# Designing an antibody against a phage head-to-tail connector

The target is a head-to-tail connector protein from the Weiservirinae, a group of bacteriophages. Its site combines a helical face with an acidic loop near the end of the chain. The binder is an antibody Fv.

Target sequence: MADLSDIKGQVDLLAHARNEKAKWAEVEKAAKAAVEEALGGDDEGTIGGAVVVRRKEIKSNKFDQGALKKAAPDVFAAFVKTQVSYRMDLVDDNEG

Starting design: VH: QVQLVQSGGGLVQPGGSLRVSCAASGFTFSDHYMDWVRQAPGKGFEWVGRSSSEVLGYTTEYAASVRGRFTISRHTSEDLLYLELNTVKTEDTAVYFCARERRYYGSKPYQSDRIDIWGQGTMVTVSS VL: DIQMTQSPSSVSASVGDRVIITCRASQGIVTFLAWYQQKPGRAPRLLIYDASNLQSGVPSRFSGRGSGTEFTLTINSLQPEDFATYYCQQNLFLPWTFGGGTKVEIK

Co-folded model of the target and the binder:
Amino acid sequence: MADLSDIKGQVDLLAHARNEKAKWAEVEKAAKAAVEEALGGDDEGTIGGAVVVRRKEIKSNKFDQGALKKAAPDVFAAFVKTQVSYRMDLVDDNEG
Amino acid sequence: QVQLVQSGGGLVQPGGSLRVSCAASGFTFSDHYMDWVRQAPGKGFEWVGRSSSEVLGYTTEYAASVRGRFTISRHTSEDLLYLELNTVKTEDTAVYFCARERRYYGSKPYQSDRIDIWGQGTMVTVSS
Amino acid sequence: DIQMTQSPSSVSASVGDRVIITCRASQGIVTFLAWYQQKPGRAPRLLIYDASNLQSGVPSRFSGRGSGTEFTLTINSLQPEDFATYYCQQNLFLPWTFGGGTKVEIK
């Protein structure tokens, strides 16, 4: 275990920043949903006659891993590789 | 256990000054935002102001009705929160509550800031 | 400032009744809303946070719902200890603002 006592301020700042980001992500999601409903399927929205929002159709090609796994399981398995990454999780503090 | 115990208060003349205190115990005082909220007799609540946590520099915010007249401060080694009421008016008559906000440490699910612990309240009466 | 409008201002009810209290915000607050209970001469008690989450130690007969601008607190099967005044509060933007309260009285 590493002792982080000397940098507690940075740990607290990380926790604060993540909480604020999560709060504003919820606000953004709600605002976006309201604007999408108001567009009613239109691709542009105006305020005072000026376009302020555009909804764009994005087409992309997506590799269907599930279909490949069903159709050619040996080929699928030959290209599966383990990749290691790290995630920093903050642990909740219970102050009684 | 976790608690906020208030002291101070009483009668003060318009234009006068008064300090109310709030003693925190059972939790890490420096890690929490702290608020003052008041309730005029027979009325609802009005948020008065907030002190941020140590990592944010104990910065303060105030309601417009008290900005420039009231001061929030902390005595950090004794876990005390203060509200100094200056240039008081009769409309400042209220019960003043100190309050703790729950801070967020976990990554999921998101939990908003909220007041989870209140002090018992301190009556301030502004009367000539 | 976000105005919080609470209704009704009072309600007369009997033990066992279902009581519904409504809170409306002057603008969208997502789910950044709390409910408090206050008995005379006492500090408020947090009941519900984030519109629908029950605070630890609060009986399950209390529930909250809503998002955006319309919120409700429901007391399902009122008990003698539930006669109190209830307040909603938004915590999205400063200044934090409270509803005017709903007094729940014994019939």

Residues are numbered sequentially along each chain. All structures and outcomes here come from computation, and none is a measurement. Each trial is compared with the reference, the best design so far, which is initially the starting design.

## The outer antibody loops

Trial 1. Heavy-chain His32 hydrogen-bonds to target Glu95, and heavy-chain Leu56 rests on target His16. How would you characterise the impact of His32 to Tyr with Leu56 to Asn on the bound state?

Result: The bound state is predicted to be destabilised. No reliable pose emerges, so we cannot tell which contact is missed.

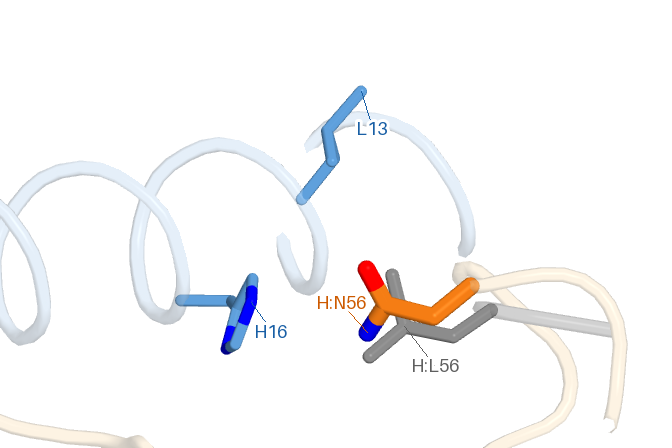
Heavy-chain Leu56 to Asn near target Leu13 and His16, with the old side chain gray, the new one orange and target residues blue. Each close-up shows one of several predicted models, with close polar atoms joined by dashes; the description keeps to bonds found in a majority of the models.

Trial 2. Light-chain Phe32 lies against target Lys23 and Val27, and light-chain Phe93 against target Trp24. What do Phe32 to Thr and Phe93 to Gly do to binding?

Result: They greatly impair predicted binding. Again the pose is uncertain, but removing both rings plausibly strips away much of the nonpolar contact with the helix.

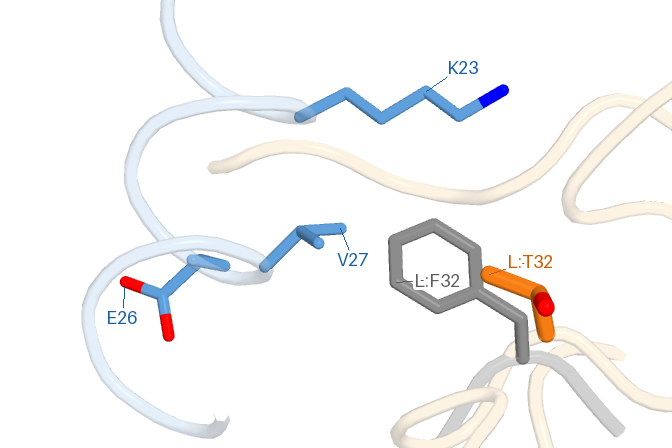
Light-chain Phe32 to Thr near target Lys23, Glu26 and Val27.

## The CDR-H3 loop and its neighbours

Trial 3. Heavy-chain Asp31 forms a salt bridge with target Lys8 but sits near the like charges of Asp12 and Glu95. Heavy-chain Tyr105 touches target Ala15 and Asp92, and heavy-chain Tyr110 touches target Asn19, Ala22 and Lys23. What is the likely effect of Asp31 to Asn, Tyr105 to Arg and Tyr110 to Arg?

Result: Likely a gain in binding, and this becomes the reference. Asn31 hydrogen-bonds to target Lys8, Arg105 pairs with target Asp12, and Arg110 with target Glu26. A more positive binder probably suits this acidic surface, though the changes share the credit.

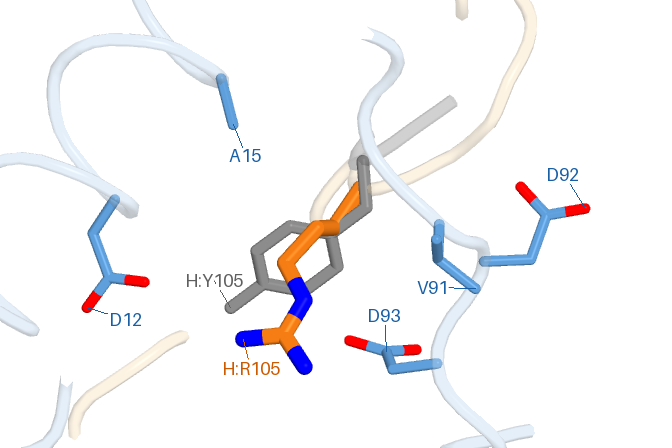
Heavy-chain Tyr105 to Arg near target Asp12, Ala15, Asp92 and Asp93.

Trial 4. Heavy-chain Gly106 grazes target Leu90, Val91 and Asp92, while heavy-chain Ser107 hydrogen-bonds to Leu90 and Asp92 there. What happens to binding with Gly106 to Arg and Ser107 to Val?

Result: Predicted binding is roughly unchanged, so the reference stays. Val107 touches target Val91, and Arg106 pairs with target Asp12 and Asp93, but heavy-chain Arg105 loses its own bridge to Asp12. One arginine may simply replace the other.

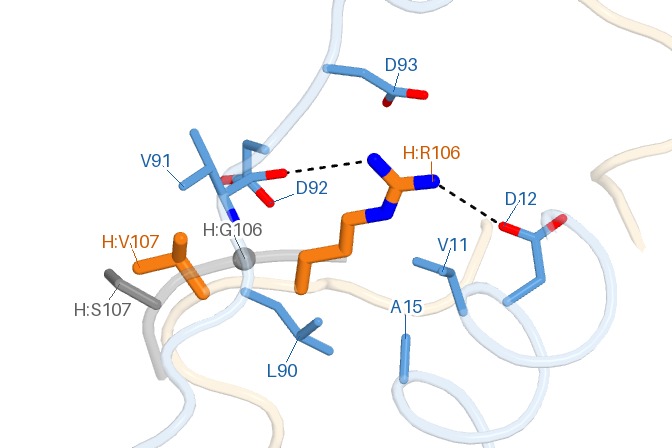
Heavy-chain Gly106 to Arg and Ser107 to Val near target Asp12 and Leu90 to Asp93.

Trial 5. Heavy-chain Tyr104 just brushes target Ala15 and Asn19, and light-chain Phe93 meets target Trp24. Do Tyr104 to Trp and Phe93 to Tyr weaken or strengthen the association?

Result: Neither, in the prediction, and they are not kept. Trp104 settles against target Asn19 and Tyr93 preserves the Trp24 contact, suggesting that both positions tolerate another ring.

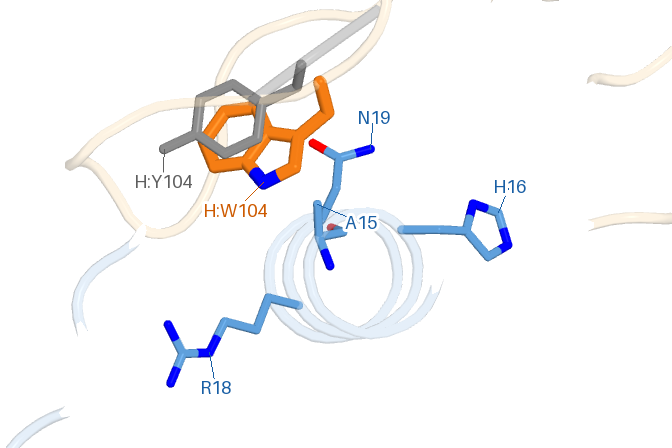
Heavy-chain Tyr104 to Trp near target Ala15, His16 and Asn19.

Trial 6. Heavy-chain Arg105 pairs with target Asp12, touches Ala15 and bonds backbone to backbone with Asp93. Heavy-chain Asp113 lies near the like charge of target Glu20. What would you predict for complex formation with Arg105 to Tyr and Asp113 to Thr?

Result: Complex formation is predicted to be disfavoured. Tyr105 touches target Asn19 instead, and Thr113 finds no lasting partner. Losing the arginine's interactions may outweigh any relief of repulsion.

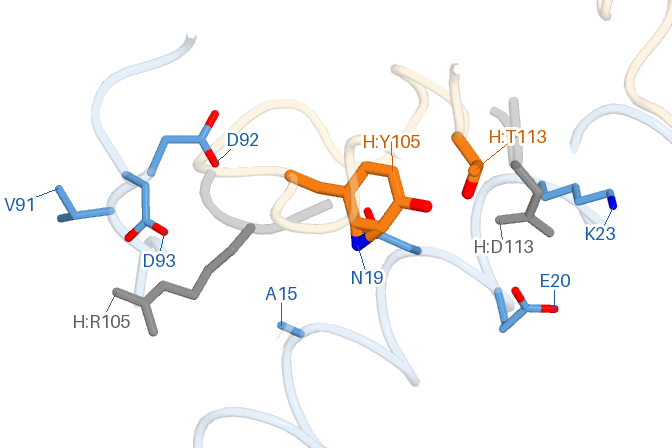
Heavy-chain Arg105 to Tyr and Asp113 to Thr near target Asn19, Glu20 and Asp93.

Trial 7. Heavy-chain Arg110 touches target Ala22 and pairs with Glu26, while heavy-chain Asp116 has no regular target partner. How do Arg110 to Tyr and Asp116 to Asn affect the bound state?

Result: The modelled bound state is essentially unaltered, and the reference stands. Asn116 only grazes target Gly96. Tyr110 covers target Asn19, Ala22 and Lys23, which may compensate for the missing salt bridge.

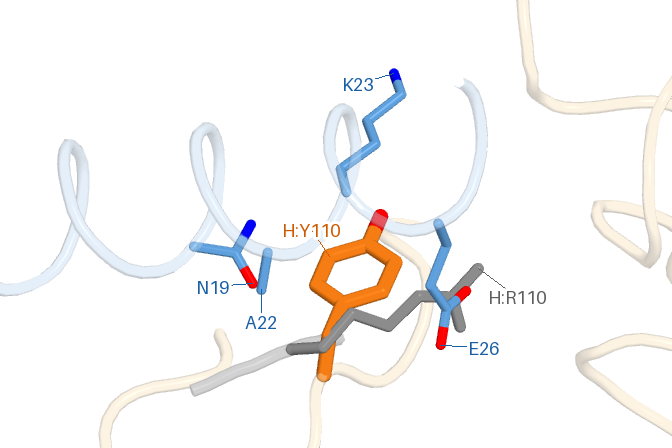
Heavy-chain Arg110 to Tyr near target Asn19, Ala22, Lys23 and Glu26.

Trial 8. Heavy-chain Ser107 bonds to target Leu90 and Asp92, light-chain Phe32 contacts target Lys23 and Val27, and light-chain Leu92 contacts target Trp24. Can you explain what Ser107 to Asp, Phe32 to Ile and Leu92 to Asn do to binding?

Result: They severely impair predicted binding, leaving no dependable pose. Negative charge beside an acidic loop and reduced nonpolar contact with the helix are both plausible causes.

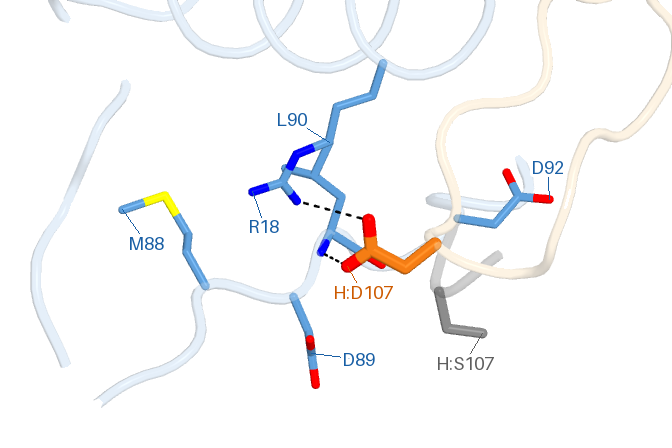
Heavy-chain Ser107 to Asp near target Asp89, Leu90 and Asp92.

## Along the target helix

Trial 9. Heavy-chain Tyr33 makes only glancing contact with target His16, and heavy-chain Val55 sits on target Gly9, Asp12 and Leu13. What should we expect from Tyr33 to Gln and Val55 to Tyr?

Result: A gain in binding is expected, and this is the new reference. Gln33 has no persistent target contact, while Tyr55 spans target Asp12, Leu13 and His16. The ring may cover the helix better, although neither change is tested alone.

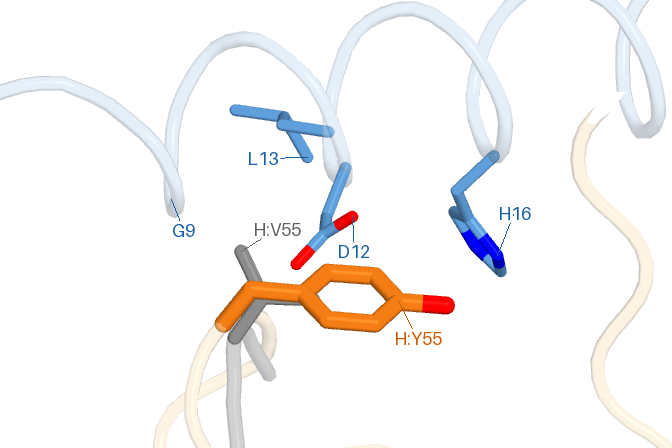
Heavy-chain Val55 to Tyr near target Gly9, Asp12, Leu13 and His16.

Trial 10. Heavy-chain Ser107 still bonds to target Leu90 and Asp92, and heavy-chain Arg110 touches target Ala22 and Lys23 while pairing with Glu26. What happens if we go with Ser107 to Lys and Arg110 to Tyr?

Result: Predicted binding hardly moves, and neither change is kept. Lys107 pairs with target Asp89 but approaches the positive Arg87, effects that may cancel. Tyr110 again trades the salt bridge for contact with target Asn19.

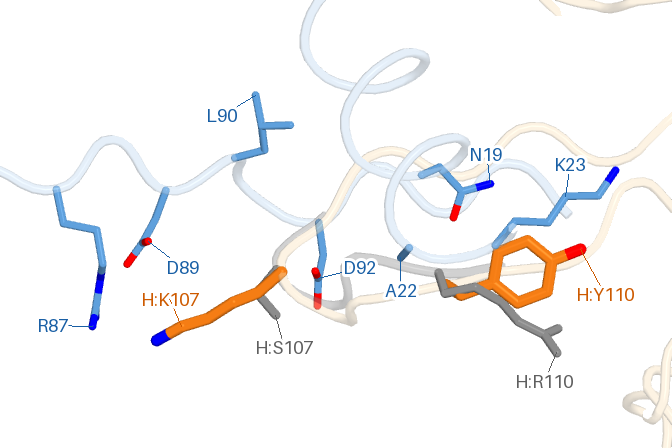
Heavy-chain Arg110 to Tyr and Ser107 to Lys near target Asn19, Lys23, Arg87 and Asp89.

Trial 11. Heavy-chain Pro109 shares a backbone hydrogen bond with target Asn19, and light-chain Asn91 lightly touches target Lys23. Do Pro109 to Lys and Asn91 to Pro weaken or strengthen the association?

Result: They strengthen the predicted association, giving a new reference. Their own contacts do not explain it: Lys109 only skims target Asn19, and Pro91 has no consistent partner. Heavy-chain Arg110 gains packing against target Glu26, and light-chain Leu92 against target Lys23, so the loops may have shifted.

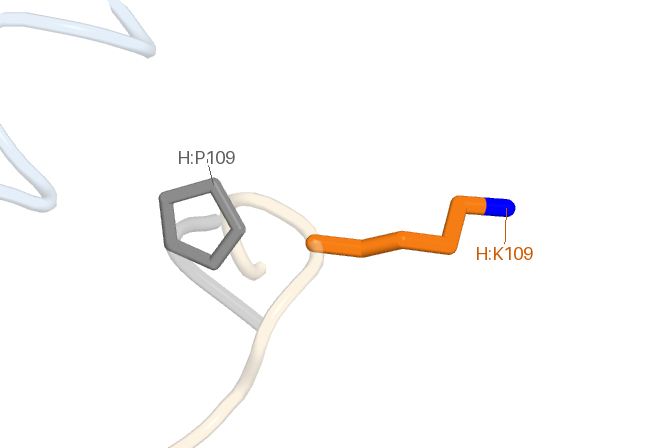
Heavy-chain Pro109 to Lys, with the old binder laid onto the new pose.

Trial 12. Heavy-chain Tyr55 now covers target Gly9, Asp12, Leu13 and His16, and heavy-chain Arg102 touches target Gly96. How will complex formation respond to Tyr55 to Lys and Arg102 to Ala?

Result: It is predicted to be disfavoured. Ala102 still meets target Gly96, but Lys55 reaches only target Asp12 and His16, and heavy-chain Thr28 loses its backbone bond to target Glu95. Thinner coverage of the helix may contribute.

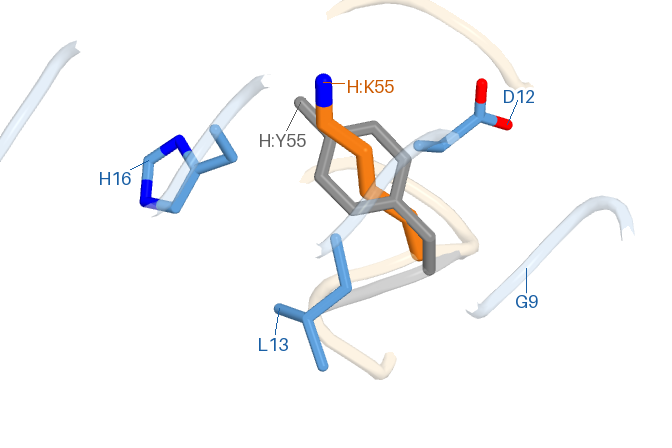
Heavy-chain Tyr55 to Lys near target Gly9, Asp12, Leu13 and His16.

Trial 13. Heavy-chain Thr28 hydrogen-bonds to target Glu95, heavy-chain Tyr55 spans the helix from target Gly9 to His16, and light-chain Phe32 leans on target Lys23. What is the impact on the bound state of Thr28 to Ser, Tyr55 to Met and Phe32 to Leu?

Result: The bound state is predicted to be strongly destabilised. Ser28 lets go of target Glu95 and Met55 misses target Gly9, though Leu32 retains target Lys23. Seemingly mild changes may add up across an interface.

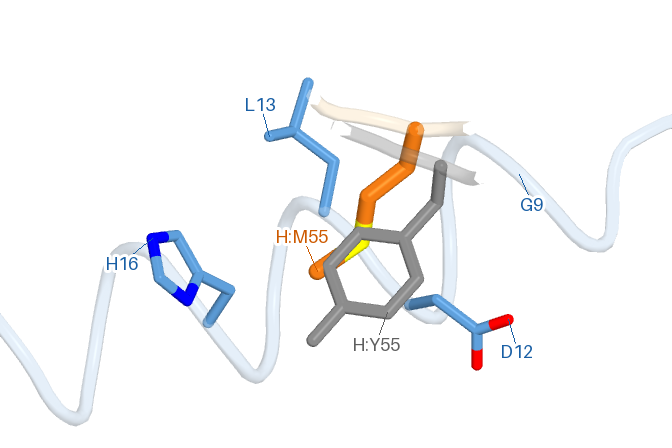
Heavy-chain Tyr55 to Met near target Gly9, Asp12, Leu13 and His16.

## The acidic loop and the helix beside it

Trial 14. Heavy-chain Gly106 skirts target Leu90, Val91 and Asp92, and light-chain Phe93 rests on target Trp24. What do Gly106 to Val and Phe93 to Lys do to binding?

Result: They impair predicted binding. Val106 fits against those same loop residues, but Lys93 loses target Trp24. The missing ring contact is a plausible cause, though valine may also constrain the binder's backbone.

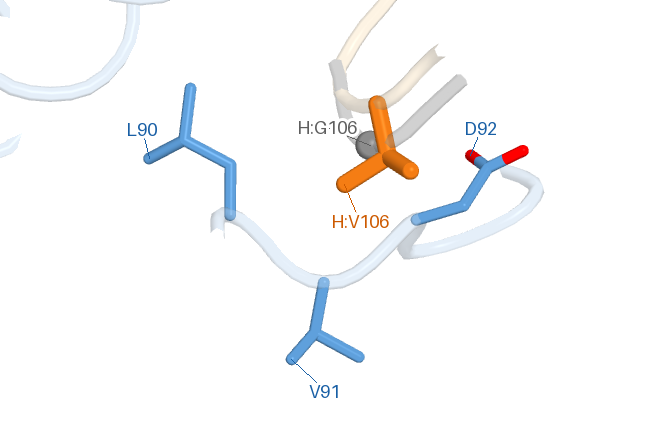
Heavy-chain Gly106 to Val near target Leu90, Val91 and Asp92.

Trial 15. Heavy-chain Leu56 touches target His16, and heavy-chain Arg102 touches target Gly96. What is the likely effect of Leu56 to Tyr and Arg102 to Asn?

Result: Likely a large loss in binding. Tyr56 adds contact with target Leu13, but Asn102 leaves the target. Heavy-chain Tyr104 gains helix contacts while Arg105 loses its bridge to target Asp12, suggesting a costly rearrangement of CDR-H3.

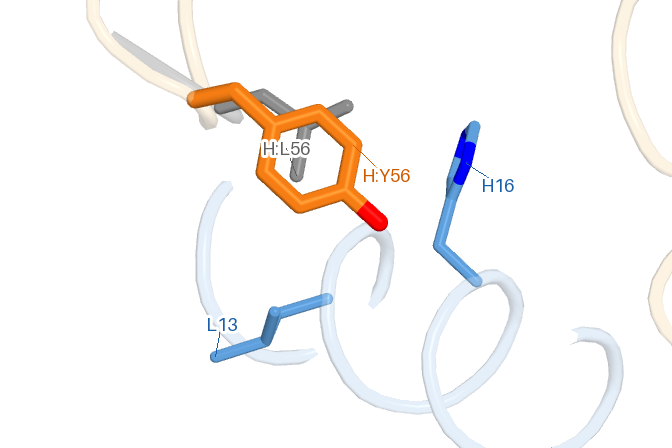
Heavy-chain Leu56 to Tyr near target Leu13 and His16.

Trial 16. Heavy-chain His32 now has no stable target contact, heavy-chain Arg100 grazes target Gly96, and heavy-chain Gly106 skirts target Leu90 to Asp92. What happens with His32 to Tyr, Arg100 to Thr and Gly106 to Leu?

Result: Predicted binding gets weaker. Tyr32 and Thr100 do not engage the target, and Leu106 only brushes target Asp92. The cost may be indirect: heavy-chain Thr28 loses its backbone bond to target Glu95, and heavy-chain Tyr55 loses target Gly9.

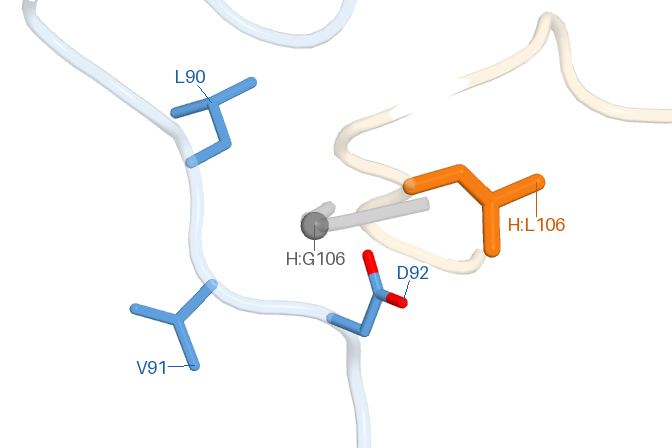
Heavy-chain Gly106 to Leu near target Leu90, Val91 and Asp92.

Trial 17. Heavy-chain Tyr55 covers target Gly9, Asp12, Leu13 and His16, heavy-chain Leu56 also meets His16, and heavy-chain Gly106 borders target Leu90 to Asp92. Do Tyr55 to Phe, Leu56 to Tyr and Gly106 to Asp weaken or strengthen the association?

Result: They weaken it greatly in the prediction. Tyr56 hydrogen-bonds to target His16, but Phe55 misses target Gly9 and Asp106 sits near target Asp92. Heavy-chain Arg103 also loses its bridge to target Glu95. Charge repulsion is a plausible contributor.

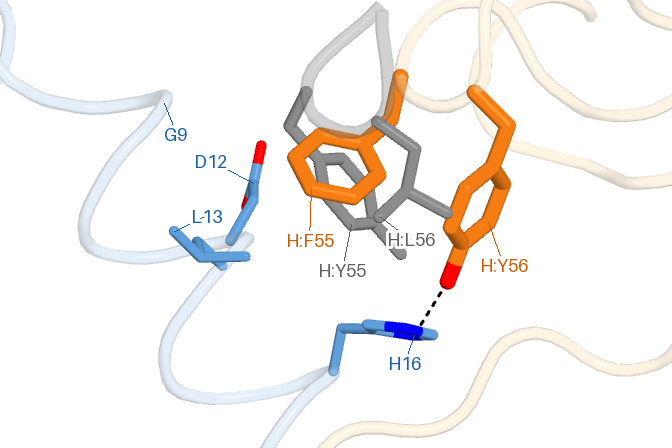
Heavy-chain Tyr55 to Phe and Leu56 to Tyr near target Gly9, Asp12, Leu13 and His16.

## The whole interface

The best design comes from trial 11. It carries heavy-chain Asn31, Gln33, Tyr55, Arg105, Lys109 and Arg110, with light-chain Pro91. It is predicted to bind far better than the start, although its modelled interface is only moderately certain.

Final design: VH: QVQLVQSGGGLVQPGGSLRVSCAASGFTFSNHQMDWVRQAPGKGFEWVGRSSSEYLGYTTEYAASVRGRFTISRHTSEDLLYLELNTVKTEDTAVYFCARERRYRGSKKRQSDRIDIWGQGTMVTVSS VL: DIQMTQSPSSVSASVGDRVIITCRASQGIVTFLAWYQQKPGRAPRLLIYDASNLQSGVPSRFSGRGSGTEFTLTINSLQPEDFATYYCQQPLFLPWTFGGGTKVEIK

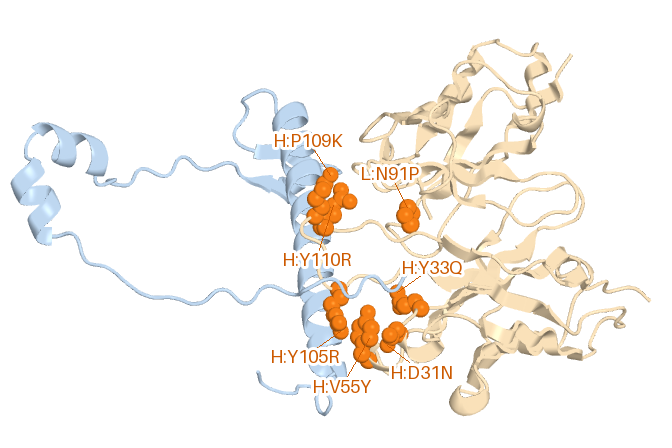
The whole final complex, with the target pale blue, the binder pale orange and side chains that differ from the start as orange spheres.

What does this target want? Since changes always come in groups, the advice for any single position is an inference.

Facing target Asp12, Asp93 and Glu95, the predictions favour positive and hydrogen-bonding side chains: heavy-chain Arg103 and Arg105 for salt bridges, with Thr28 and Asn31 bonding to Glu95. Further positive charge at heavy-chain 106 or 107 brings no clear gain.

On the helix, they favour heavy-chain Tyr55 and Leu56 around target Leu13 and His16, and either arginine or tyrosine at heavy-chain 110. Around target Lys23, Trp24 and Val27, they favour nonpolar bulk: light-chain Phe32, Leu92 and an aromatic ring at 93.

They argue against shedding those light-chain rings, replacing heavy-chain Leu56 or Arg102, and placing aspartate at heavy-chain 106 or 107, beside the target's acidic loop.